The target was the PpiC domain of the periplasmic chaperone PpiD from Haemophilus ducreyi.

Target sequence: KGETHLAHIQLANEEKAKQVAEALKQGTDFAMLANDTSTDSLSAQQGGDLGWTKAGIFPEIFEQTANALAINEVSEPVKVDNNYHIIKVLD

Starting nanobody, numbered sequentially along the chain: QVQLQESGGGLVQAGSSLRLACAATGSILSLYFVGWYRQAPGKQRGMVAIITPKGRIDYADSVKGRFTISRDNAKNTVYLQMNSLKPEDTATYYCHAFFIGDEDEDEDDNNYWGQGTQVTVSS

Predicted starting complex, target first:
Amino acid sequence: KGETHLAHIQLANEEKAKQVAEALKQGTDFAMLANDTSTDSLSAQQGGDLGWTKAGIFPEIFEQTANALAINEVSEPVKVDNNYHIIKVLD
Amino acid sequence: QVQLQESGGGLVQAGSSLRLACAATGSILSLYFVGWYRQAPGKQRGMVAIITPKGRIDYADSVKGRFTISRDNAKNTVYLQMNSLKPEDTATYYCHAFFIGDEDEDEDDNNYWGQGTQVTVSS
Repeated sequence: KGETHLAHIQLANEEKAKQVAEALKQGTDFAMLANDTSTDSLSAQQGGDLGWTKAGIFPEIFEQTANALAINEVSEPVKVDNNYHIIKVLD
Repeated sequence: QVQLQESGGGLVQAGSSLRLACAATGSILSLYFVGWYRQAPGKQRGMVAIITPKGRIDYADSVKGRFTISRDNAKNTVYLQMNSLKPEDTATYYCHAFFIGDEDEDEDDNNYWGQGTQVTVSS
């Protein structure tokens, strides 16, 4: 209750984020891209999986983006602080 | 400038094996996400197998257990070993390479396709 199962791919710049988004559209697996490209080393090894998270622990833009997604939906790249994120709602 | 050349296609009977090769010039393939895609007439192009710069591998469900992707860095070549071929595997097979990284000069050139090699599997 009040928890969401999320994943993300964190990228250092918009160019990399657009490249990853394009790869996702072409059918490359989200977890595979996270493992290979995400700069968030903790989640990258877990396919981008952040686990079950409570509301209020992420920056507002990140949470707003995640809240607009359906289960298994992947966001467009969104800028959060100094990085870009592609966010997925897991089960 | 990256160029990809596929080879190894042909006409074979069901149950046979083929090995496709994708050789590259103008780049180092180990730095790329390299995949095999296939397209049969009237169908959309679909992913078959992909290998990442870090060596992670994924397959389409329809080929798991029968196909193996591998990379030989010394030859700058990615292979697709196709075993237990079925008529449903008949398609043009394309090698695809894309780069994720800093591209300052030509962002439209981070994505390359070969010309394709035909695989036909008869019953």

Every structure and binding outcome described here was computed rather than measured.

## Variant 1: Lys54Tyr

Once Lys54Tyr was introduced, the predicted interaction with the target weakened. In the binder's CDR2, Lys54 had hydrogen-bonded to the backbone of target Asn35 and, through its own backbone, to target Asp36, against which it also packed. The tyrosine variant could not be placed reliably, though a rigid ring plausibly suited this polar site less than a flexible, positive chain. The starting design remained the reference, the best design so far.

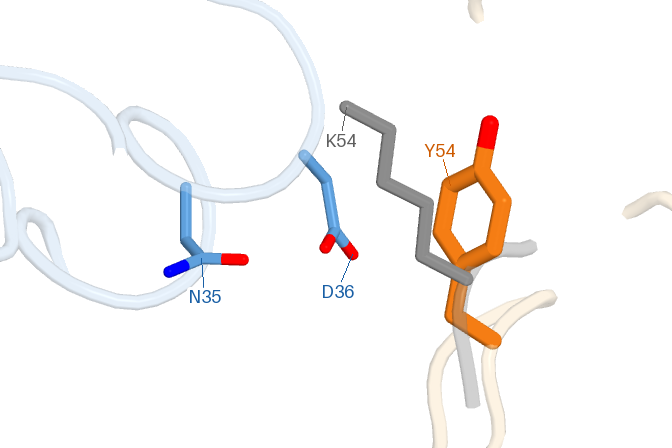
Lys54Tyr beside target Asn35 and Asp36, with the old side chain in gray, the new one in orange and target residues in blue. In every panel, a dashed line is a polar contact in that particular model; the description keeps to bonds found in a majority of the models.

## Variant 2: Asp58Gln

The Asp58Gln form was predicted to grip the target more tightly. In CDR2, Asp58 had touched target Met32 but held a negative charge near target Asp29. Glutamine kept the Met32 contact, packed against target Thr28 and Asp29, and hydrogen-bonded to the backbone of Gly27 and Asp29 in that loop. Binder Tyr37 also gained a bond to the backbone of target Gln26. Exchanging repulsion for hydrogen bonds probably explained the gain, and this variant became the reference.

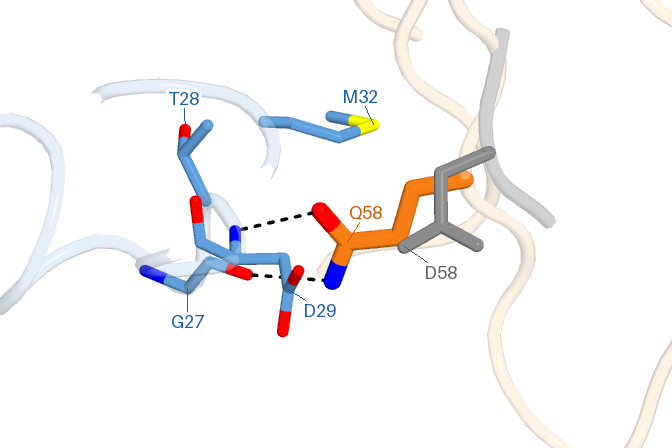
Asp58Gln with target Gly27, Thr28, Asp29 and Met32.

## Variant 3: Lys54Gly/Asp102Glu

Relative to the reference, Lys54Gly/Asp102Glu weakened the modelled association. Glycine retained only the backbone-mediated bond to target Asp36. In CDR3, Glu102 formed a salt bridge with target Lys16, which aspartate had only grazed. The lost lysine contacts may have outweighed that bridge, but the mutations were not tested separately, and neither was kept.

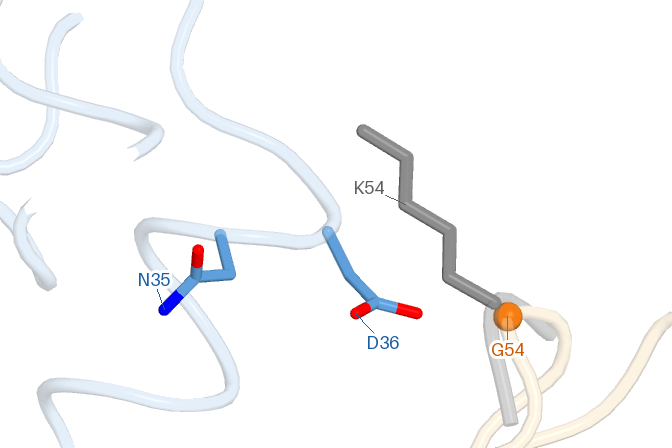
Lys54Gly next to target Asn35 and Asp36.

## Variant 4: Phe98Asp

With Phe98Asp in place, the predicted interaction weakened sharply. The CDR3 phenylalanine had rested on Gln19, Glu22 and Ala23 along a target helix, whereas the variant gave no dependable pose. Aspartate probably removed useful nonpolar surface while bringing a like charge toward Glu22. Phe98 stayed.

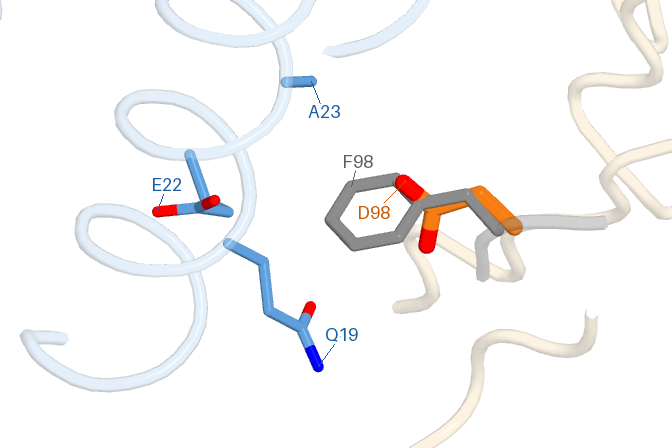
Phe98Asp with target Gln19, Glu22 and Ala23.

## Variant 5: Thr52Ile

The Thr52Ile form was expected to hold the target far less tightly. Thr52 in CDR2 had packed against target Met32 and Asp36 and hydrogen-bonded to the latter. No reliable complex emerged with isoleucine, which was dropped. Its bulkier side chain, lacking a hydroxyl, likely left the Asp36 carboxylate without a partner here.

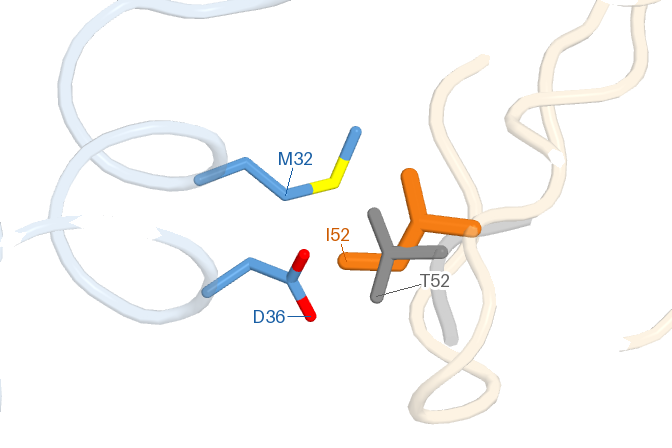
Thr52Ile beside target Met32 and Asp36.

## Variant 6: Pro53Glu

Compared with the reference, Pro53Glu weakened the computed association and was rejected. The CDR2 proline had only brushed target Asp36, and glutamate put a negative charge close to it. Despite new contacts elsewhere, binder Phe33 lost its packing on target Asp36 and Thr37, and Lys54 lost its bond to target Asn35. Repulsion, a change in loop shape or both could have been responsible.

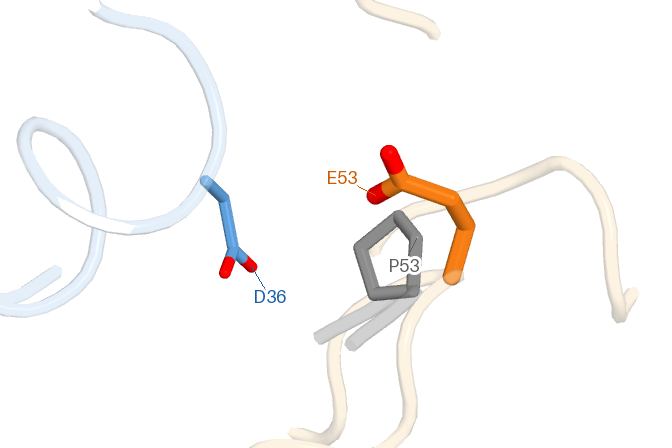
Pro53Glu near target Asp36.

## Variant 7: Pro53Leu/Asn110Ser

Once Pro53Leu/Asn110Ser was introduced, the predicted interaction became much weaker. Pro53 and the CDR3 residue Asn110 had made only marginal contact with target Asp36 and Gln19, respectively, and the variant's placement was uncertain. Those contacts did not explain so large a loss, and the pair was discarded.

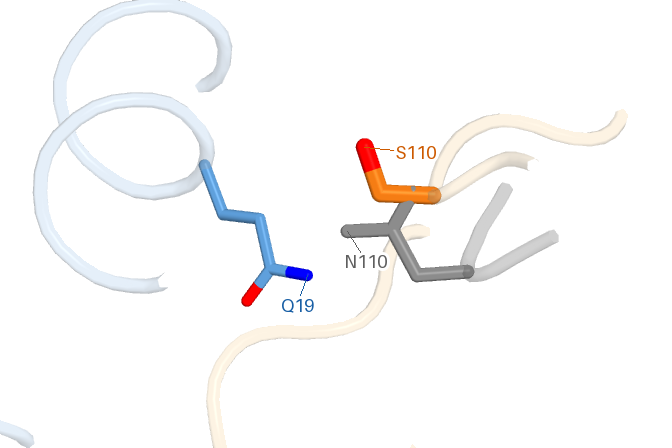
Asn110Ser near target Gln19.

## Variant 8: Pro53Ser

The Pro53Ser form was predicted to grip much less tightly. It yielded no trustworthy pose, although serine was small and uncharged and proline had hardly touched target Asp36. Since every replacement at this position had come with a loss, the proline ring probably helped shape CDR2 for its neighbors' contacts. Pro53 was retained.

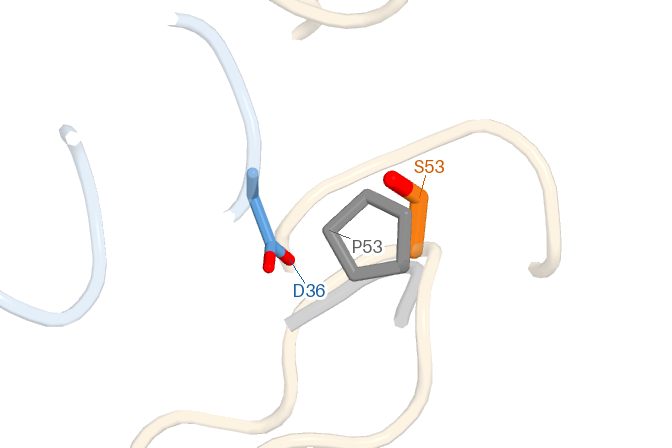
Pro53Ser beside target Asp36.

## Variant 9: Ile50Thr/His96Arg

Against the reference, Ile50Thr/His96Arg greatly weakened the modelled association. Ile50 in CDR2 had packed on target Thr28, while His96 in CDR3 lay just within reach of target Gln26. The variant could not be positioned with confidence and was set aside. Reduced nonpolar packing or a long, charged arginine could each have contributed.

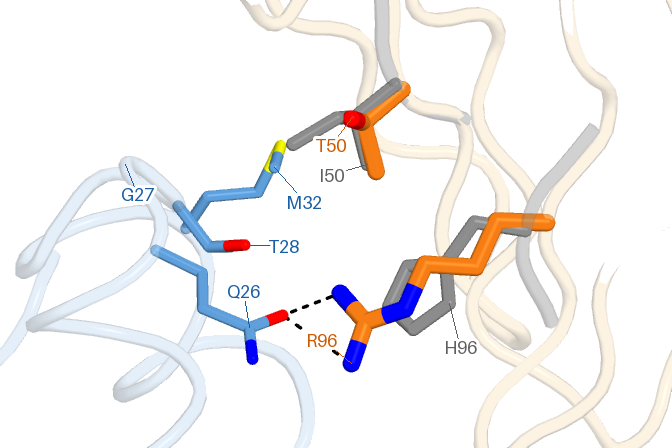
Ile50Thr/His96Arg with target Gln26, Gly27, Thr28 and Met32.

## Variant 10: Ile28Ser/Ile57Leu

After Ile28Ser/Ile57Leu was introduced, the predicted interaction strengthened. Binder position 28 in CDR1 made no consistent target contact with either side chain, and position 57 in CDR2 only skimmed target Met32 before and after. The contacts offered no explanation, and neither mutation could be credited alone. Both entered the reference.

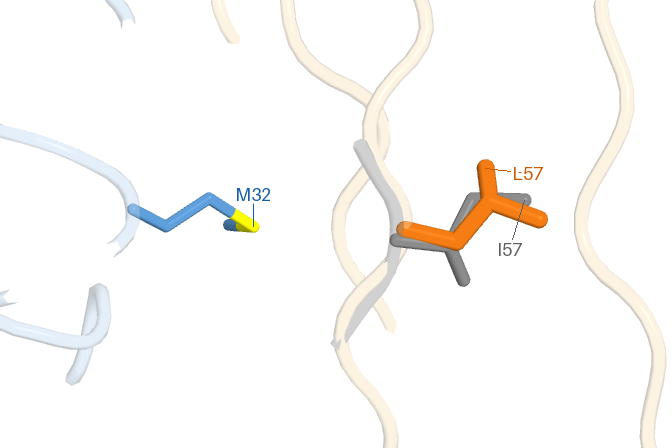
Ile57Leu near target Met32.

## Variant 11: Ile100Val

The Ile100Val form was expected to grip about as tightly as the reference. Ile100 in CDR3 had packed against target Gln19, Val20 and Thr37; valine kept the last two and exchanged Gln19 for Lys16. Binder Asn110 gained packing on target Gln19, while Phe98 lost contact with Gln19 and Glu22. Either branched, nonpolar residue seemed to suit this patch, and isoleucine stayed.

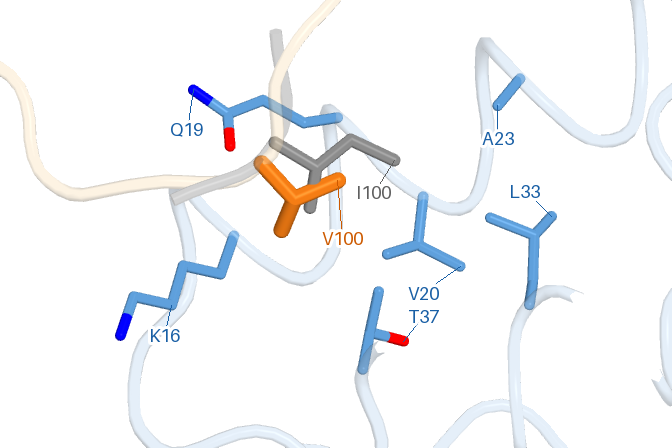
Ile100Val among target Lys16, Gln19, Val20, Ala23, Leu33 and Thr37.

## Variant 12: Lys54Asn/Asn110Pro

Relative to the reference, Lys54Asn/Asn110Pro weakened the computed association and was not adopted. Asn54 kept the packing and backbone-mediated bond to target Asp36 and added another bond to it, but lost the one to target Asn35. Pro110 remained at the fringe of target Gln19. The result fitted a preference for lysine's reach and charge, although the proline might also have mattered.

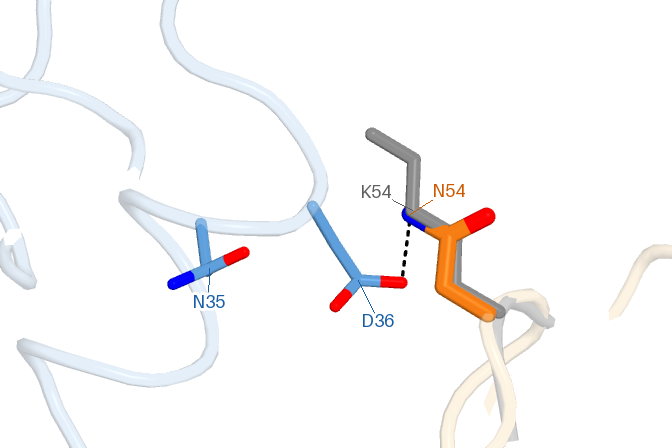
Lys54Asn with target Asn35 and Asp36.

## Variant 13: Phe99Gly/Gly101Ser

Once Phe99Gly/Gly101Ser was introduced into CDR3, the predicted interaction weakened. Position 99 still scarcely touched target Gln19, position 101 kept its backbone bond to that residue, and binder Ile100 gained packing on target Lys16. The contacts did not account for the decline, which might have reflected altered loop flexibility. The reference was unchanged.

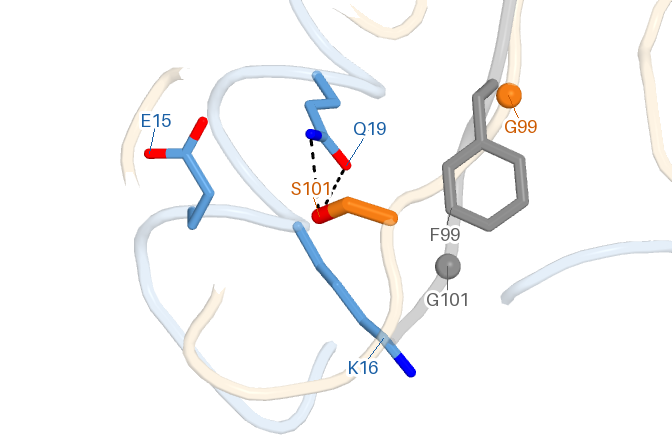
Phe99Gly/Gly101Ser with target Glu15, Lys16 and Gln19.

## Variant 14: Gln58Ser

The Gln58Ser form was predicted to hold the target far less tightly. Serine kept only the Met32 contact, losing glutamine's bonds and packing along the target's Gly27 to Asp29 loop. The supporting contacts of binder Phe33, Tyr37 and Arg56 with target Thr28, Gln26 and Met32 also disappeared. A neutral residue was apparently insufficient without the length to reach the loop, so Gln58 stayed.

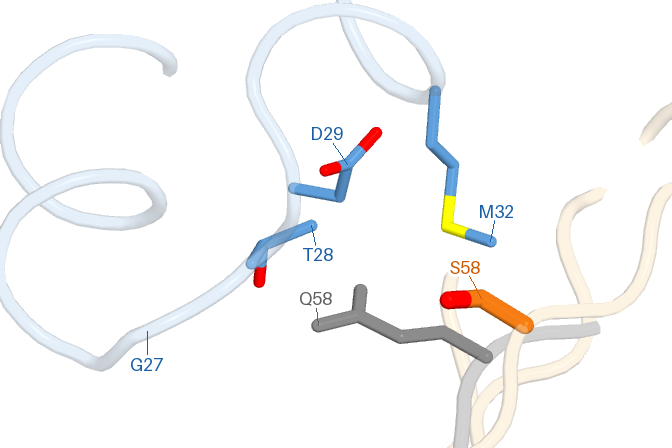
Gln58Ser with target Gly27, Thr28, Asp29 and Met32.

## Variant 15: Thr52Ser/Arg56Ser

Compared with the reference, Thr52Ser/Arg56Ser greatly strengthened the modelled association. Ser52 kept the hydrogen bond to target Asp36 and the packing on Met32, but no longer packed on Asp36. Ser56, also in CDR2, touched only Met32, giving up arginine's contacts with target Asn35 and its salt bridge to Asp36.

Nearby, binder Phe33 shifted from target Thr28 to Met32, and Phe98 from Gln19 to Thr28. Gln58 left Met32 and added a bond to target Asp29. The smaller side chains may have let the binder settle more favorably, though their separate effects were unknown. The pair joined the reference.

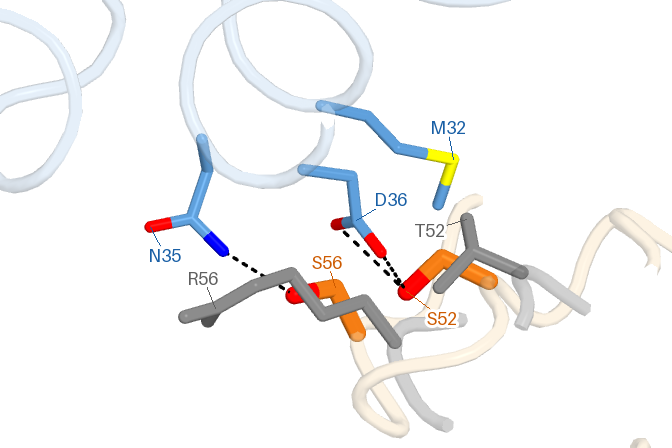
Thr52Ser/Arg56Ser beside target Met32, Asn35 and Asp36.

## Variant 16: Phe99Tyr/Gly101Leu

With Phe99Tyr/Gly101Leu in place, the predicted interaction weakened. Tyr99 remained peripheral to target Gln19, and Leu101 preserved the backbone bond to it. However, binder Phe33 lost its packing on target Thr37, and Asn110 its packing on Gln19. Added bulk may have displaced CDR3, and neither mutation was kept.

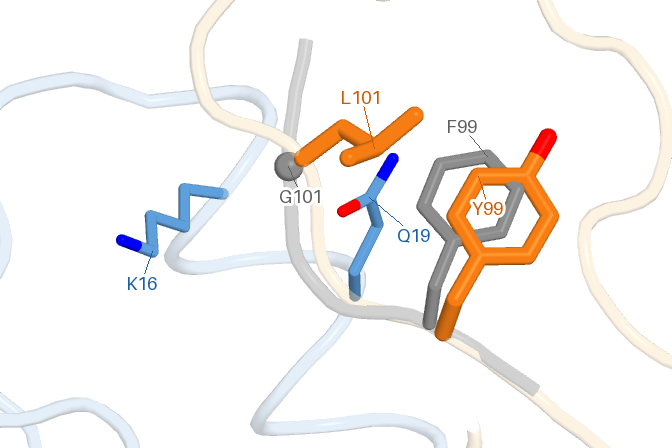
Phe99Tyr/Gly101Leu near target Lys16 and Gln19.

## The final design and the target's preferences

The best design was variant 15, carrying Ile28Ser/Thr52Ser/Arg56Ser/Ile57Leu/Asp58Gln. It had a confidently modelled interface and was predicted to bind far better than the starting nanobody.

Final sequence: QVQLQESGGGLVQAGSSLRLACAATGSSLSLYFVGWYRQAPGKQRGMVAIISPKGSLQYADSVKGRFTISRDNAKNTVYLQMNSLKPEDTATYYCHAFFIGDEDEDEDDNNYWGQGTQVTVSS

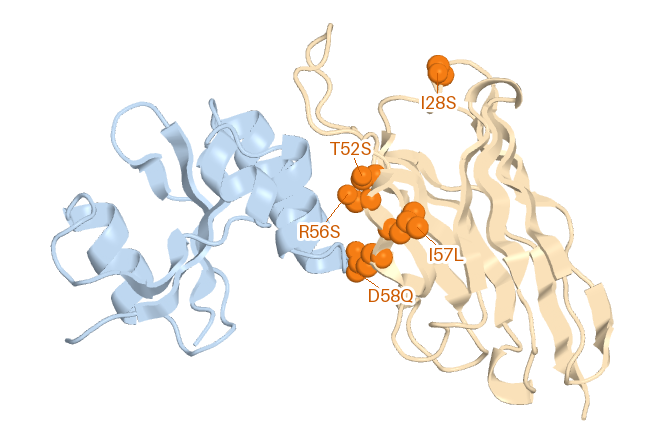
The whole final complex, with the target in pale blue, the binder in pale orange and side chains that differ from the start as orange spheres.

The predictions favored a long, neutral hydrogen-bonding residue at binder position 58, with glutamine reaching the target's Gly27 to Asp29 loop. Around target Met32, Asn35 and Asp36, they favored a small hydroxyl side chain at 52, proline at 53 and lysine at 54. Serine at 56 was favored alongside Ser52, even at the cost of a salt bridge.

Nonpolar residues carried much of the remaining interface. Binder Phe33 covered target Met32, Leu33, Asp36 and Thr37; Ile50 met Thr28 and Met32; and Phe98 lay on Ala23, Thr28 and Leu33. Isoleucine or valine at 100 suited target Val20 and Thr37. Binder Tyr37 and the backbone of Gly101 supplied hydrogen bonds at target Gln26 and Gln19.

The predictions argued against acidic residues at binder positions 53, 58 and 98, a bulky nonpolar residue at 52, shortening Gln58, and replacing Pro53 or Lys54. Evidence for preserving Ile50, Phe99 and Gly101 was less direct, because each had been changed only as part of a pair.